# A nanobody against the bacterial GTP-binding protein EngB: reading the interface residue by residue

## The surface under the binder

The target is EngB, a probable GTP-binding protein from bacteria; the sequence here may be one domain of it.

Target sequence: MIIKDVEFIKSATKPSEYTEPLFLEVAFAGRSNVGKSSLINTLINRKSLVKTSSKPGCTQLINFFLLNGNLSLVDLPGYGYAKVSKKIRAQWGPMIERYLTVRETLRAIVLLIDMRREPQREELDLINWFTAHAIPYRIVLTKADKLSKTKQQKNISAIAKGLGMEQDRLIAFSSKTRLGRDRLWQELDTMLNP

The binder is a nanobody, a single antibody domain that meets its target mainly through three loops, CDR1, CDR2 and CDR3.

Starting binder sequence: QVQLVESGGSLVQPGGSLRLSCAASGRTSSISVMGWFRQAPGKEREFVAAISMSGGDTNYADSAKGRFTLSRDNTKNTVYLQMNSLKPDDTAVYYCAALARSGGGSRSQHEMYWGQGTQVTVSS

Co-folded model of the target and the binder:
Amino acid sequence: MIIKDVEFIKSATKPSEYTEPLFLEVAFAGRSNVGKSSLINTLINRKSLVKTSSKPGCTQLINFFLLNGNLSLVDLPGYGYAKVSKKIRAQWGPMIERYLTVRETLRAIVLLIDMRREPQREELDLINWFTAHAIPYRIVLTKADKLSKTKQQKNISAIAKGLGMEQDRLIAFSSKTRLGRDRLWQELDTMLNP
Amino acid sequence: QVQLVESGGSLVQPGGSLRLSCAASGRTSSISVMGWFRQAPGKEREFVAAISMSGGDTNYADSAKGRFTLSRDNTKNTVYLQMNSLKPDDTAVYYCAALARSGGGSRSQHEMYWGQGTQVTVSS
Repeated sequence: MIIKDVEFIKSATKPSEYTEPLFLEVAFAGRSNVGKSSLINTLINRKSLVKTSSKPGCTQLINFFLLNGNLSLVDLPGYGYAKVSKKIRAQWGPMIERYLTVRETLRAIVLLIDMRREPQREELDLINWFTAHAIPYRIVLTKADKLSKTKQQKNISAIAKGLGMEQDRLIAFSSKTRLGRDRLWQELDTMLNP
Repeated sequence: QVQLVESGGSLVQPGGSLRLSCAASGRTSSISVMGWFRQAPGKEREFVAAISMSGGDTNYADSAKGRFTLSRDNTKNTVYLQMNSLKPDDTAVYYCAALARSGGGSRSQHEMYWGQGTQVTVSS
């Protein structure tokens, strides 16, 4: 992937605020602090265009970006931040479900899981949602640079078992070293151009 | 802050060709994408084609692929839709659209700006 241009388009909380469905679209999902903003910025060769989308007490936002004037990138709000109210936590699920239901141009989802942690109920629920909506997805294991290569392989095997999938469906990633960036783009290109 | 004026809509026979133009004025440097939508009577507005202002990459709806070509002039303020092999199903009002930043900052949100439309009728 050659990065020519990237622009922030808008933020949205509900379908009436989404961008016009002009372009094929990739969305990024993951737990708060999983490194989603860093991963997206690494993919698009930027330092800080994509910012952390959740803070305690803040409205959760879906952020739309346009890459090369022809690919929509969507930063979904993170889940699982412990310091938000029950009301705010309860809004996340319906917001994401509405997005998945109405977004006709969505072609792929990248689900981020911290390589150092076991998948939780939320990740399993998300995978079930993607499957139910027939949306292609890839799992990216973030923060690989925090582990030795031996520990990376051990954790990849454990996470794959916990998710019930083959290891080759998981992509090790590090925003610090850019490990996995080129492979992730290759996988995305395959899903956008089947 | 961006104004769009379409022209070139006409009555043509099936199999014929037509070229639509859209001239942008105002804050044209804020435009990221220009394109065309169309709306047939009783139907919702649908995407036809779009072109990136930064790299010239184009995107076409399935109904337009192979028949329509979107291009822009040297000044990048005017885009053209060349429509060939026209069918009665192409009868619609064609709207020029522009996706542009609404303010001066790099984090300003983008908005869609629309022209008034130009009528294309394909009938024998």

Residues are numbered sequentially along each chain, not by an antibody scheme. Both the structures and the binding outcomes below are computed: models of each complex were generated and then scored, and nothing was measured.

The covered surface of the target centers on a strand, Glu7 to Lys10, with Leu66 and Asn70 on strands nearby. Loops surround it: Lys4 and Asp5, Glu20 to Phe23, Ser48 to Lys51, and Asn68 with Gly69. It is a mixed surface, with greasy side chains set among charged ones.

In the starting model, the binder's CDR3 runs along the target strand. His110 hydrogen-bonds to Glu7 and to the backbone of Phe8, and pairs backbone to backbone with Ile9. Arg101 forms a salt bridge with Glu7, and Arg107 reaches Phe8 and the backbone of Leu49. CDR2 covers the other side, where Asp57 meets Lys4 and Asn70, and Asn59 holds the backbone of Leu22. In CDR1, Ser32 hydrogen-bonds to Glu7 and Val33 rests against Phe23. Framework residues Phe37 and Phe47 add contact with Leu22.

## CDR3 along the Glu7 to Lys10 strand

The first mutant carries two CDR3 substitutions, arginine 107 to glycine and histidine 110 to tyrosine. With both in place, binding is predicted to suffer badly, and the parent stays. In the parent, Arg107 lies on the target's Phe8 and bonds to the backbone of Leu49, while His110 engages Glu7, Phe8 and Ile9. The model of the mutant settles on no reliable placement for either new residue. Glycine has no side chain with which to replace the arginine's contacts, which may be part of the loss; the share due to Tyr110 is unknown.

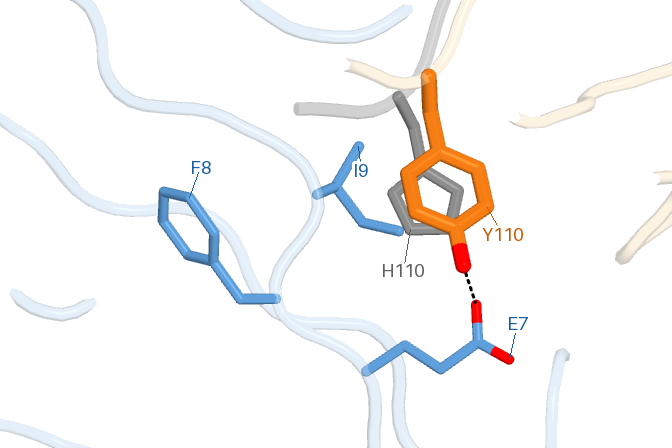
Histidine 110 to tyrosine, with the old side chain in gray, the new one in orange and the target's Glu7, Phe8 and Ile9 in blue. Dashes in these pictures mark polar contacts in a single prediction; a bond that most other predictions lack is treated as absent in the text.

The next mutant combines valine 33 to methionine in CDR1 with arginine 107 to lysine, glutamine 109 to glycine and histidine 110 to glutamate in CDR3. In silico, its affinity falls far below that of the parent, which is kept. Val33 had been resting on the target's Phe23, and Gln109 on Phe8 and Lys10; none of the four replacements is placed with confidence. Glu110 would bring a negative charge to the spot where His110 met the target's Glu7, so repulsion is a plausible contributor. Four changes at once leave the blame undivided.

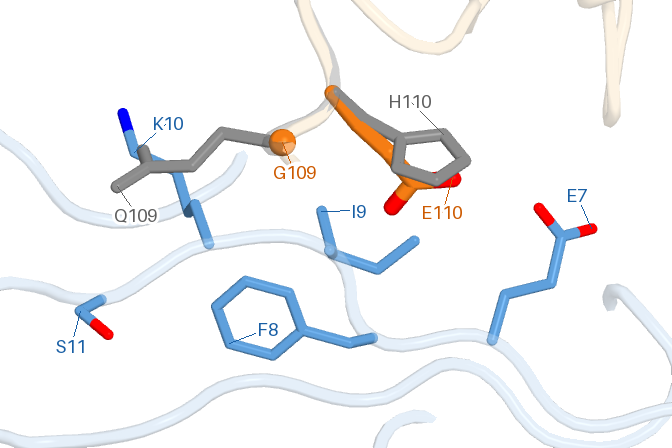
Histidine 110 to glutamate and glutamine 109 to glycine, laid onto the earlier design's pose, near the target's Glu7, Phe8, Ile9, Lys10 and Ser11.

## CDR2 over Lys4, Asp5 and Asn68, with CDR3 alongside

The mutant modeled here pairs glycine 55 to phenylalanine in CDR2 with histidine 110 to methionine in CDR3, and it appears to enhance binding to the target. It becomes the new parent. Gly55 had no steady contact; Phe55 now covers the target's Lys4, Asp5 and Asn68. Met110 gives up the histidine's side-chain hydrogen bonds but keeps its packing on Glu7 and Ile9 and the backbone pairing with Ile9. Arg101 also gains a hydrogen bond to the backbone of Phe8. The large nonpolar surface added at 55 probably helps, though the pair was never separated.

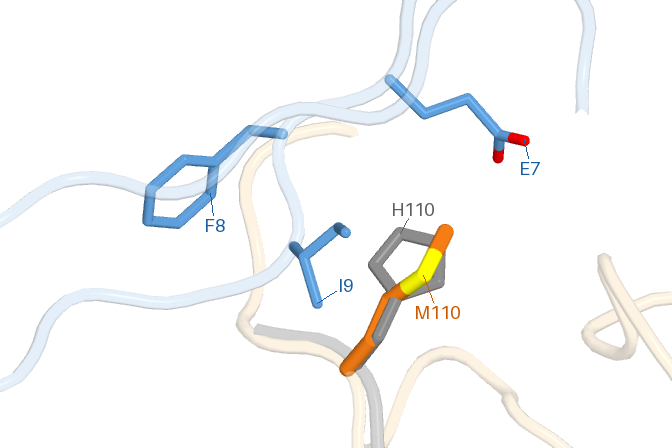
Histidine 110 to methionine, beside the target's Glu7, Phe8 and Ile9.

Within the binder, the single substitution glutamine 109 to leucine sharply decreases the predicted affinity for the target, so the parent is unchanged. Gln109 lies against the target's Lys10, and the model gives Leu109 no dependable position there. Leucine cannot offer the polar group that glutamine presents beside this charged lysine, which may matter. Because nothing else changed, the predicted loss belongs to this position.

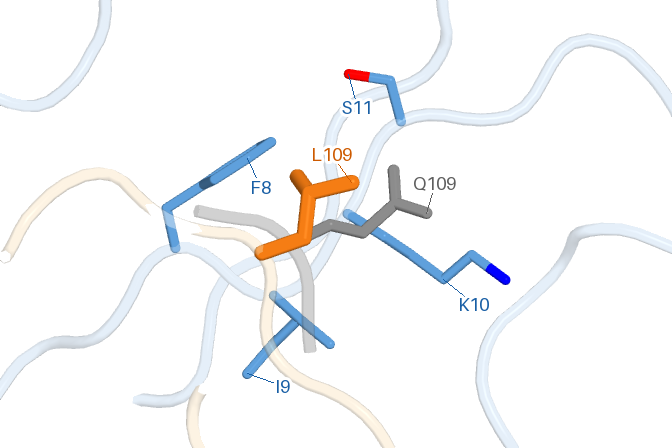
Glutamine 109 to leucine, near the target's Phe8, Ile9, Lys10 and Ser11.

Next come serine 52 to threonine and phenylalanine 55 to tyrosine in CDR2, with arginine 101 to threonine and serine 108 to glutamine in CDR3. The predicted call is that together they greatly reduce binding, and the parent stands. Before the change, Ser52 packs on the target's Gly69, Phe55 covers Lys4, Asp5 and Asn68, Arg101 is bonded to Glu7 and the Phe8 backbone, and Ser108 only grazes Phe8. Afterwards, none of the four is reliably placed. Threonine carries no charge to answer Glu7, so the lost salt bridge at 101 is a likely factor, but not an isolated one.

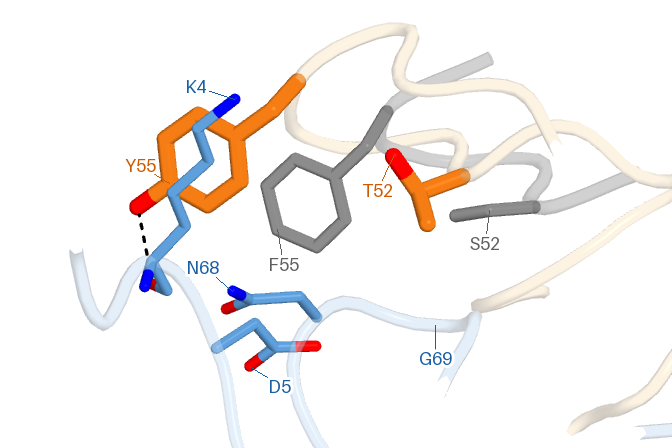
Phenylalanine 55 to tyrosine and serine 52 to threonine, near the target's Lys4, Asp5, Asn68 and Gly69.

Another mutant has valine 33 to alanine, serine 52 to asparagine, phenylalanine 55 to isoleucine and asparagine 59 to glutamine. This set severely compromises predicted affinity, and the parent is retained. The parent's Val33 sits on the target's Phe23, Ser52 on Gly69 and Phe55 on Lys4, Asp5 and Asn68, while Asn59 bonds to the backbone of Leu22 and touches Phe23. The model is unsure where any of the replacements goes. Alanine is smaller than valine and has less surface to lay against Phe23, one possible reason among several.

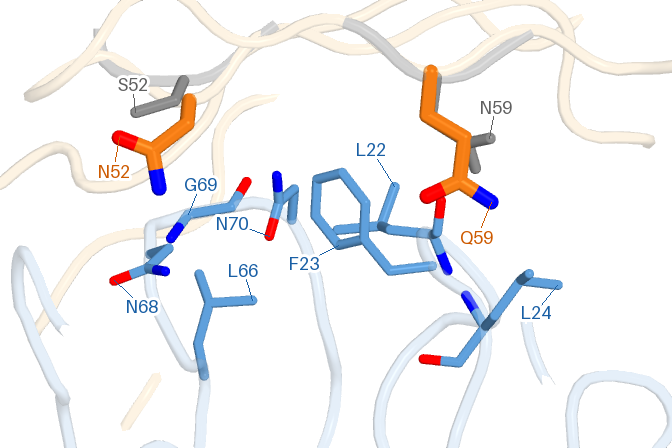
Asparagine 59 to glutamine and serine 52 to asparagine, laid onto the earlier design's pose, near the target's Leu22, Phe23, Leu24, Leu66, Asn68, Gly69 and Asn70.

## Position 57 and the polar rim

On the matter of aspartate 57 to asparagine, made alone, binding is predicted to improve, and this mutant becomes the parent. Asp57 had a salt bridge with the target's Lys4 and a hydrogen bond to Asn70. Asn57 drops both, keeps its packing on Asn70 and gains a hydrogen bond to the backbone of Asn68. A neutral amide may simply suit these polar neighbors, but the contact list does not show why that should outweigh a lost salt bridge.

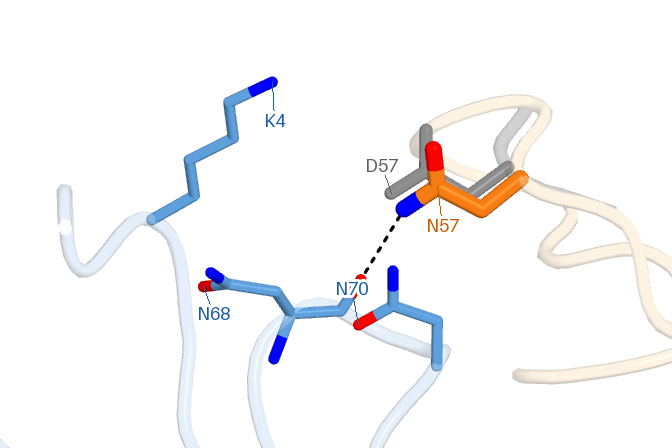
Aspartate 57 to asparagine, beside the target's Lys4, Asn68 and Asn70.

A broader mutant follows: phenylalanine 55 to histidine, asparagine 59 to arginine, glutamine 109 to asparagine and methionine 110 to arginine. In silico, its affinity declines relative to the parent, which carries on. Several contacts look richer. His55 bonds to the target's Asp5, Arg59 reaches the backbones of Pro21 and Leu22, and Arg110 forms a salt bridge with Glu7; Asn109 still packs on Lys10. Yet Arg101 loses its own salt bridge with Glu7 and its bond to the Phe8 backbone. Two positive side chains may be competing for one glutamate, so the new charge pair replaces the old one instead of adding to it.

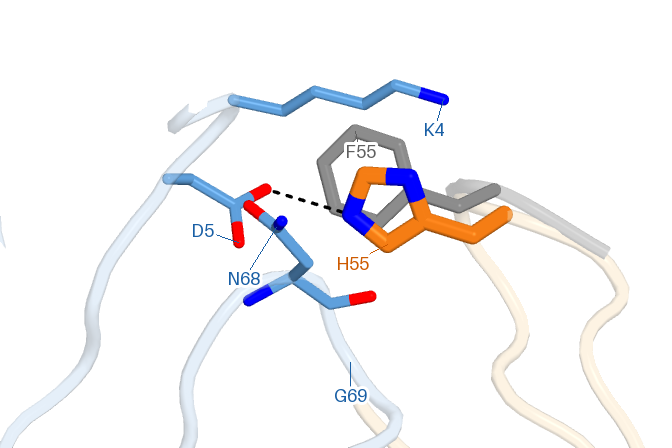
Phenylalanine 55 to histidine, near the target's Lys4, Asp5, Asn68 and Gly69.

## CDR1, Phe23 and the neighboring CDR2 contacts

The mutant modeled next has serine 32 to arginine in CDR1 and leucine 99 to phenylalanine in CDR3, and it appears to impair binding to the target severely. The parent remains. Ser32 hydrogen-bonds to the target's Glu7, and Leu99 lightly touches Leu22; neither replacement gets a trustworthy position. Both new side chains are much larger than the old, so crowding is possible, though the contacts cannot confirm it.

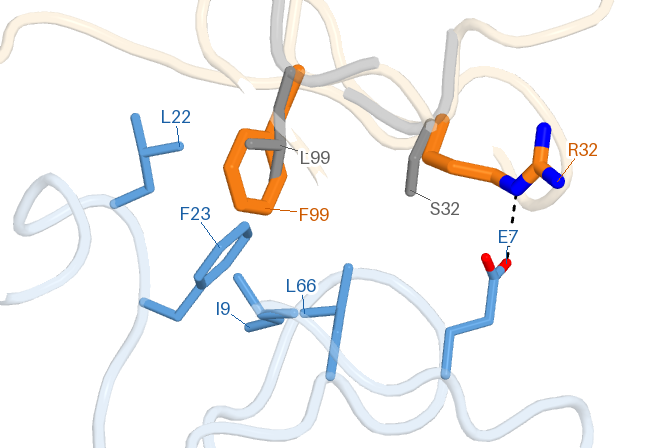
Leucine 99 to phenylalanine and serine 32 to arginine, near the target's Glu7, Ile9, Leu22, Phe23 and Leu66.

Within the binder, valine 33 to methionine together with phenylalanine 55 to leucine strongly decreases the predicted affinity, and the parent holds. Here the new residues are placed: Met33 still packs on the target's Phe23 and adds Leu66, and Leu55 still covers Lys4, Asp5 and Asn68. The losses lie next door, where Ser52 leaves Gly69 and Asn57 leaves Asn70. The longer methionine may disturb the fit around it, but the data do not separate it from Leu55.

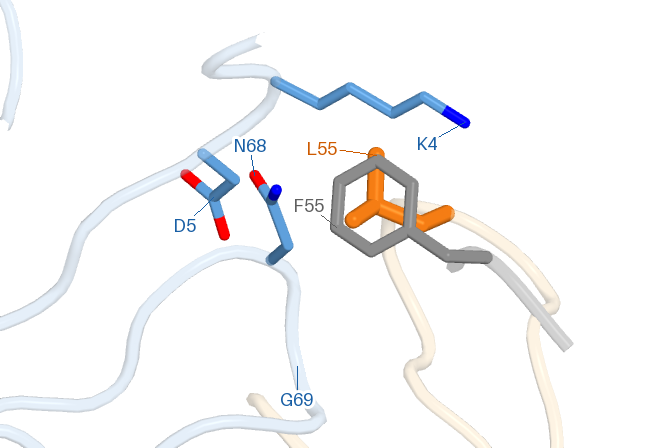
Phenylalanine 55 to leucine, near the target's Lys4, Asp5, Asn68 and Gly69.

Consider next serine 32 to leucine with phenylalanine 55 to leucine. The predicted call is reduced binding, and the parent is kept. Leu32 packs on the target's Glu7 and Leu66 but cannot make the hydrogen bond that Ser32 made to Glu7. Leu55 keeps Lys4 and Asn68 and loses Asp5. Trading a polar side chain for a greasy one beside a charged glutamate is a reasonable suspect, with Leu55 a possible partner.

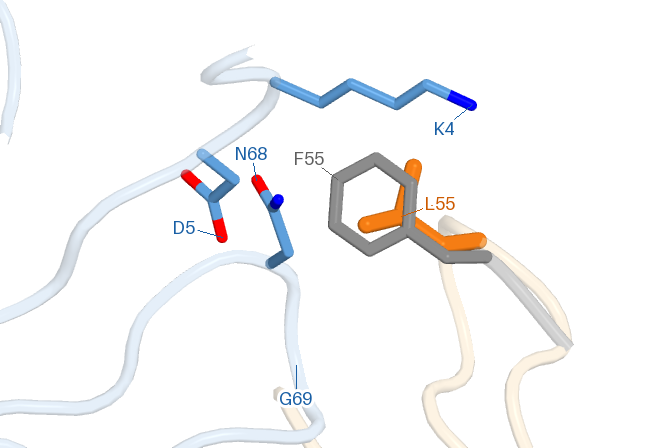
Phenylalanine 55 to leucine in the mutant that also carries leucine 32, near the target's Lys4, Asp5, Asn68 and Gly69.

The asparagine 59 to leucine substitution, tested alone, heavily compromises predicted affinity, and the parent stays in place. Asn59 hydrogen-bonds to the backbone of the target's Leu22. Leucine's side chain cannot form that bond, which probably accounts for some of the loss, and the model finds no secure placement for it.

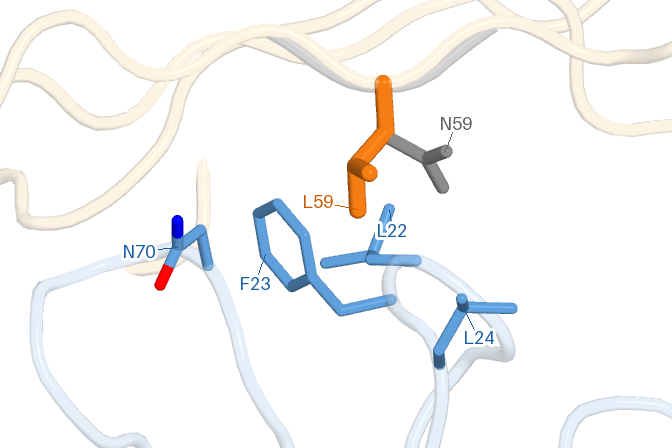
Asparagine 59 to leucine, laid onto the earlier design's pose, near the target's Leu22, Phe23, Leu24 and Asn70.

## The CDR3 tip near Phe8 and Leu49, and Val33 beneath

Four CDR3 substitutions arrive together: serine 106 to proline, arginine 107 to tyrosine, glutamine 109 to proline and methionine 110 to histidine. Binding is predicted to improve, and this mutant becomes the parent. Arg107 had been sitting near the target's Lys51, like charge facing like. Tyr107 instead packs on Phe8, Leu49 and Lys51 and bonds to the Leu49 backbone. His110 recovers the bonds to Glu7 and the Phe8 backbone while keeping the pairing with Ile9. The two prolines make only light contact, and Arg101 loses its bond to the Phe8 backbone. Removing the charge clash at 107 likely helps, but no single change can claim the gain.

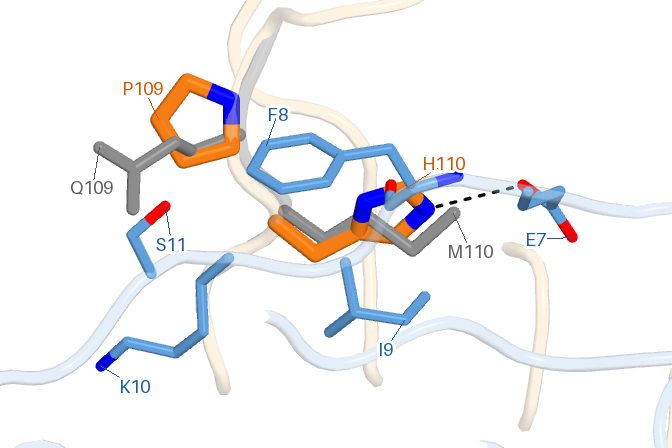
Methionine 110 to histidine and glutamine 109 to proline, near the target's Glu7, Phe8, Ile9, Lys10 and Ser11.

In silico, the affinity of the serine 108 to arginine mutant declines relative to the parent, which is retained. Ser108 only skims the target's Phe8 and Ile9, and Arg108 skims Phe8 alone. The contacts barely change, so they do not explain the result; a bulky charge with no partner on the target may carry a cost.

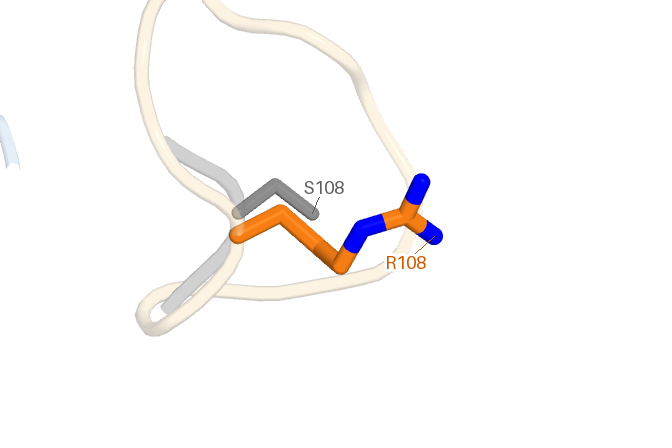
Serine 108 to arginine, with no target residue close enough to be drawn.

Back in CDR1, the mutant modeled is valine 33 to arginine, and it appears to impair binding to the target severely. The parent is unchanged. Val33 packs on the target's Phe23, whereas Arg33 has no believable placement. A long, charged side chain is probably a poor substitute for a compact, nonpolar one against that ring.

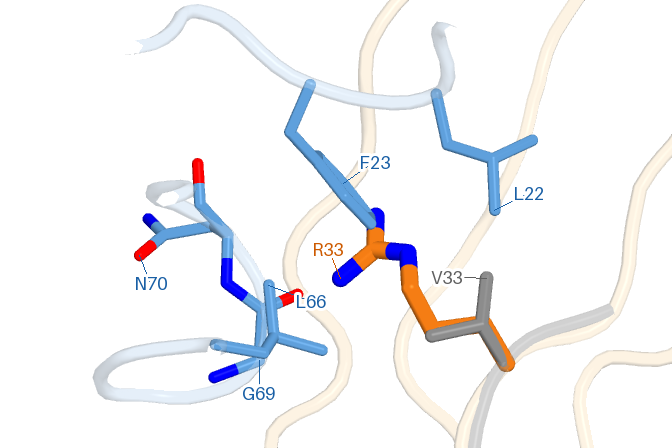
Valine 33 to arginine, laid onto the earlier design's pose, near the target's Leu22, Phe23, Leu66, Gly69 and Asn70.

Within the binder, proline 106 to methionine does not noticeably alter the predicted affinity for the target, and the parent is kept. Pro106 brushes the target's Phe8; Met106 packs on Leu49 instead. One small nonpolar contact seems to stand in for another.

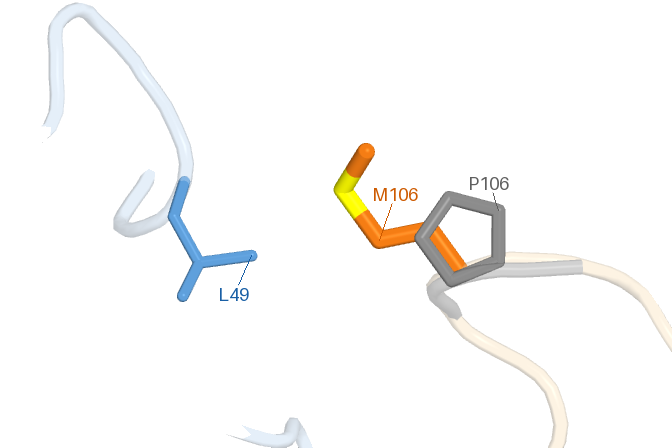
Proline 106 to methionine, beside the target's Leu49.

## The design that stands at the end

The best design overall is the mutant with Pro106, Tyr107, Pro109 and His110, built on the earlier Phe55 and Asn57. Position 110 is back to its original histidine, so five residues differ from the start. Its predicted binding is far better than the starting design's, and its modeled interface is confident.

Final binder sequence: QVQLVESGGSLVQPGGSLRLSCAASGRTSSISVMGWFRQAPGKEREFVAAISMSFGNTNYADSAKGRFTLSRDNTKNTVYLQMNSLKPDDTAVYYCAALARSGGGPYSPHEMYWGQGTQVTVSS

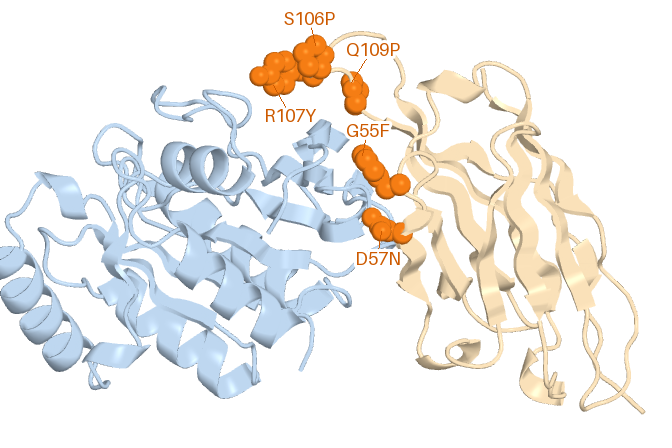
The whole final complex, with the target in pale blue, the binder in pale orange and the side chains that differ from the start as orange spheres.

## What this target wants from a binder

The predictions favor a CDR3 that follows the Glu7 to Ile9 strand. At 110, histidine and methionine both appear in improved designs and both keep the backbone pairing with Ile9; tyrosine, glutamate and arginine appear only in weaker ones, always with other changes. Arg101 is best left to answer Glu7, without a second arginine at 110. At 107, tyrosine suits the patch of Phe8, Leu49 and Lys51. At 109, leucine alone is costly, while proline is accepted within the improved group.

In CDR2, the predictions favor a broad phenylalanine at 55 over Lys4, Asp5 and Asn68, although its benefit was never isolated. Asparagine at 57 is the clearest single gain. Asparagine at 59 should keep its hold on the Leu22 backbone: leucine fails there alone, and glutamine and arginine fare no better in combination.

In CDR1, compact, nonpolar Val33 suits Phe23. Arginine fails there alone, and alanine and methionine occur only in losing groups. Ser32, beside Glu7, also looks best left small and polar.

What to avoid, on these predictions, is negative charge facing Glu7, positive charge crowding Lys51, and bulk at 108 that finds no partner. Position 106 is more forgiving, with proline and methionine predicted about equal.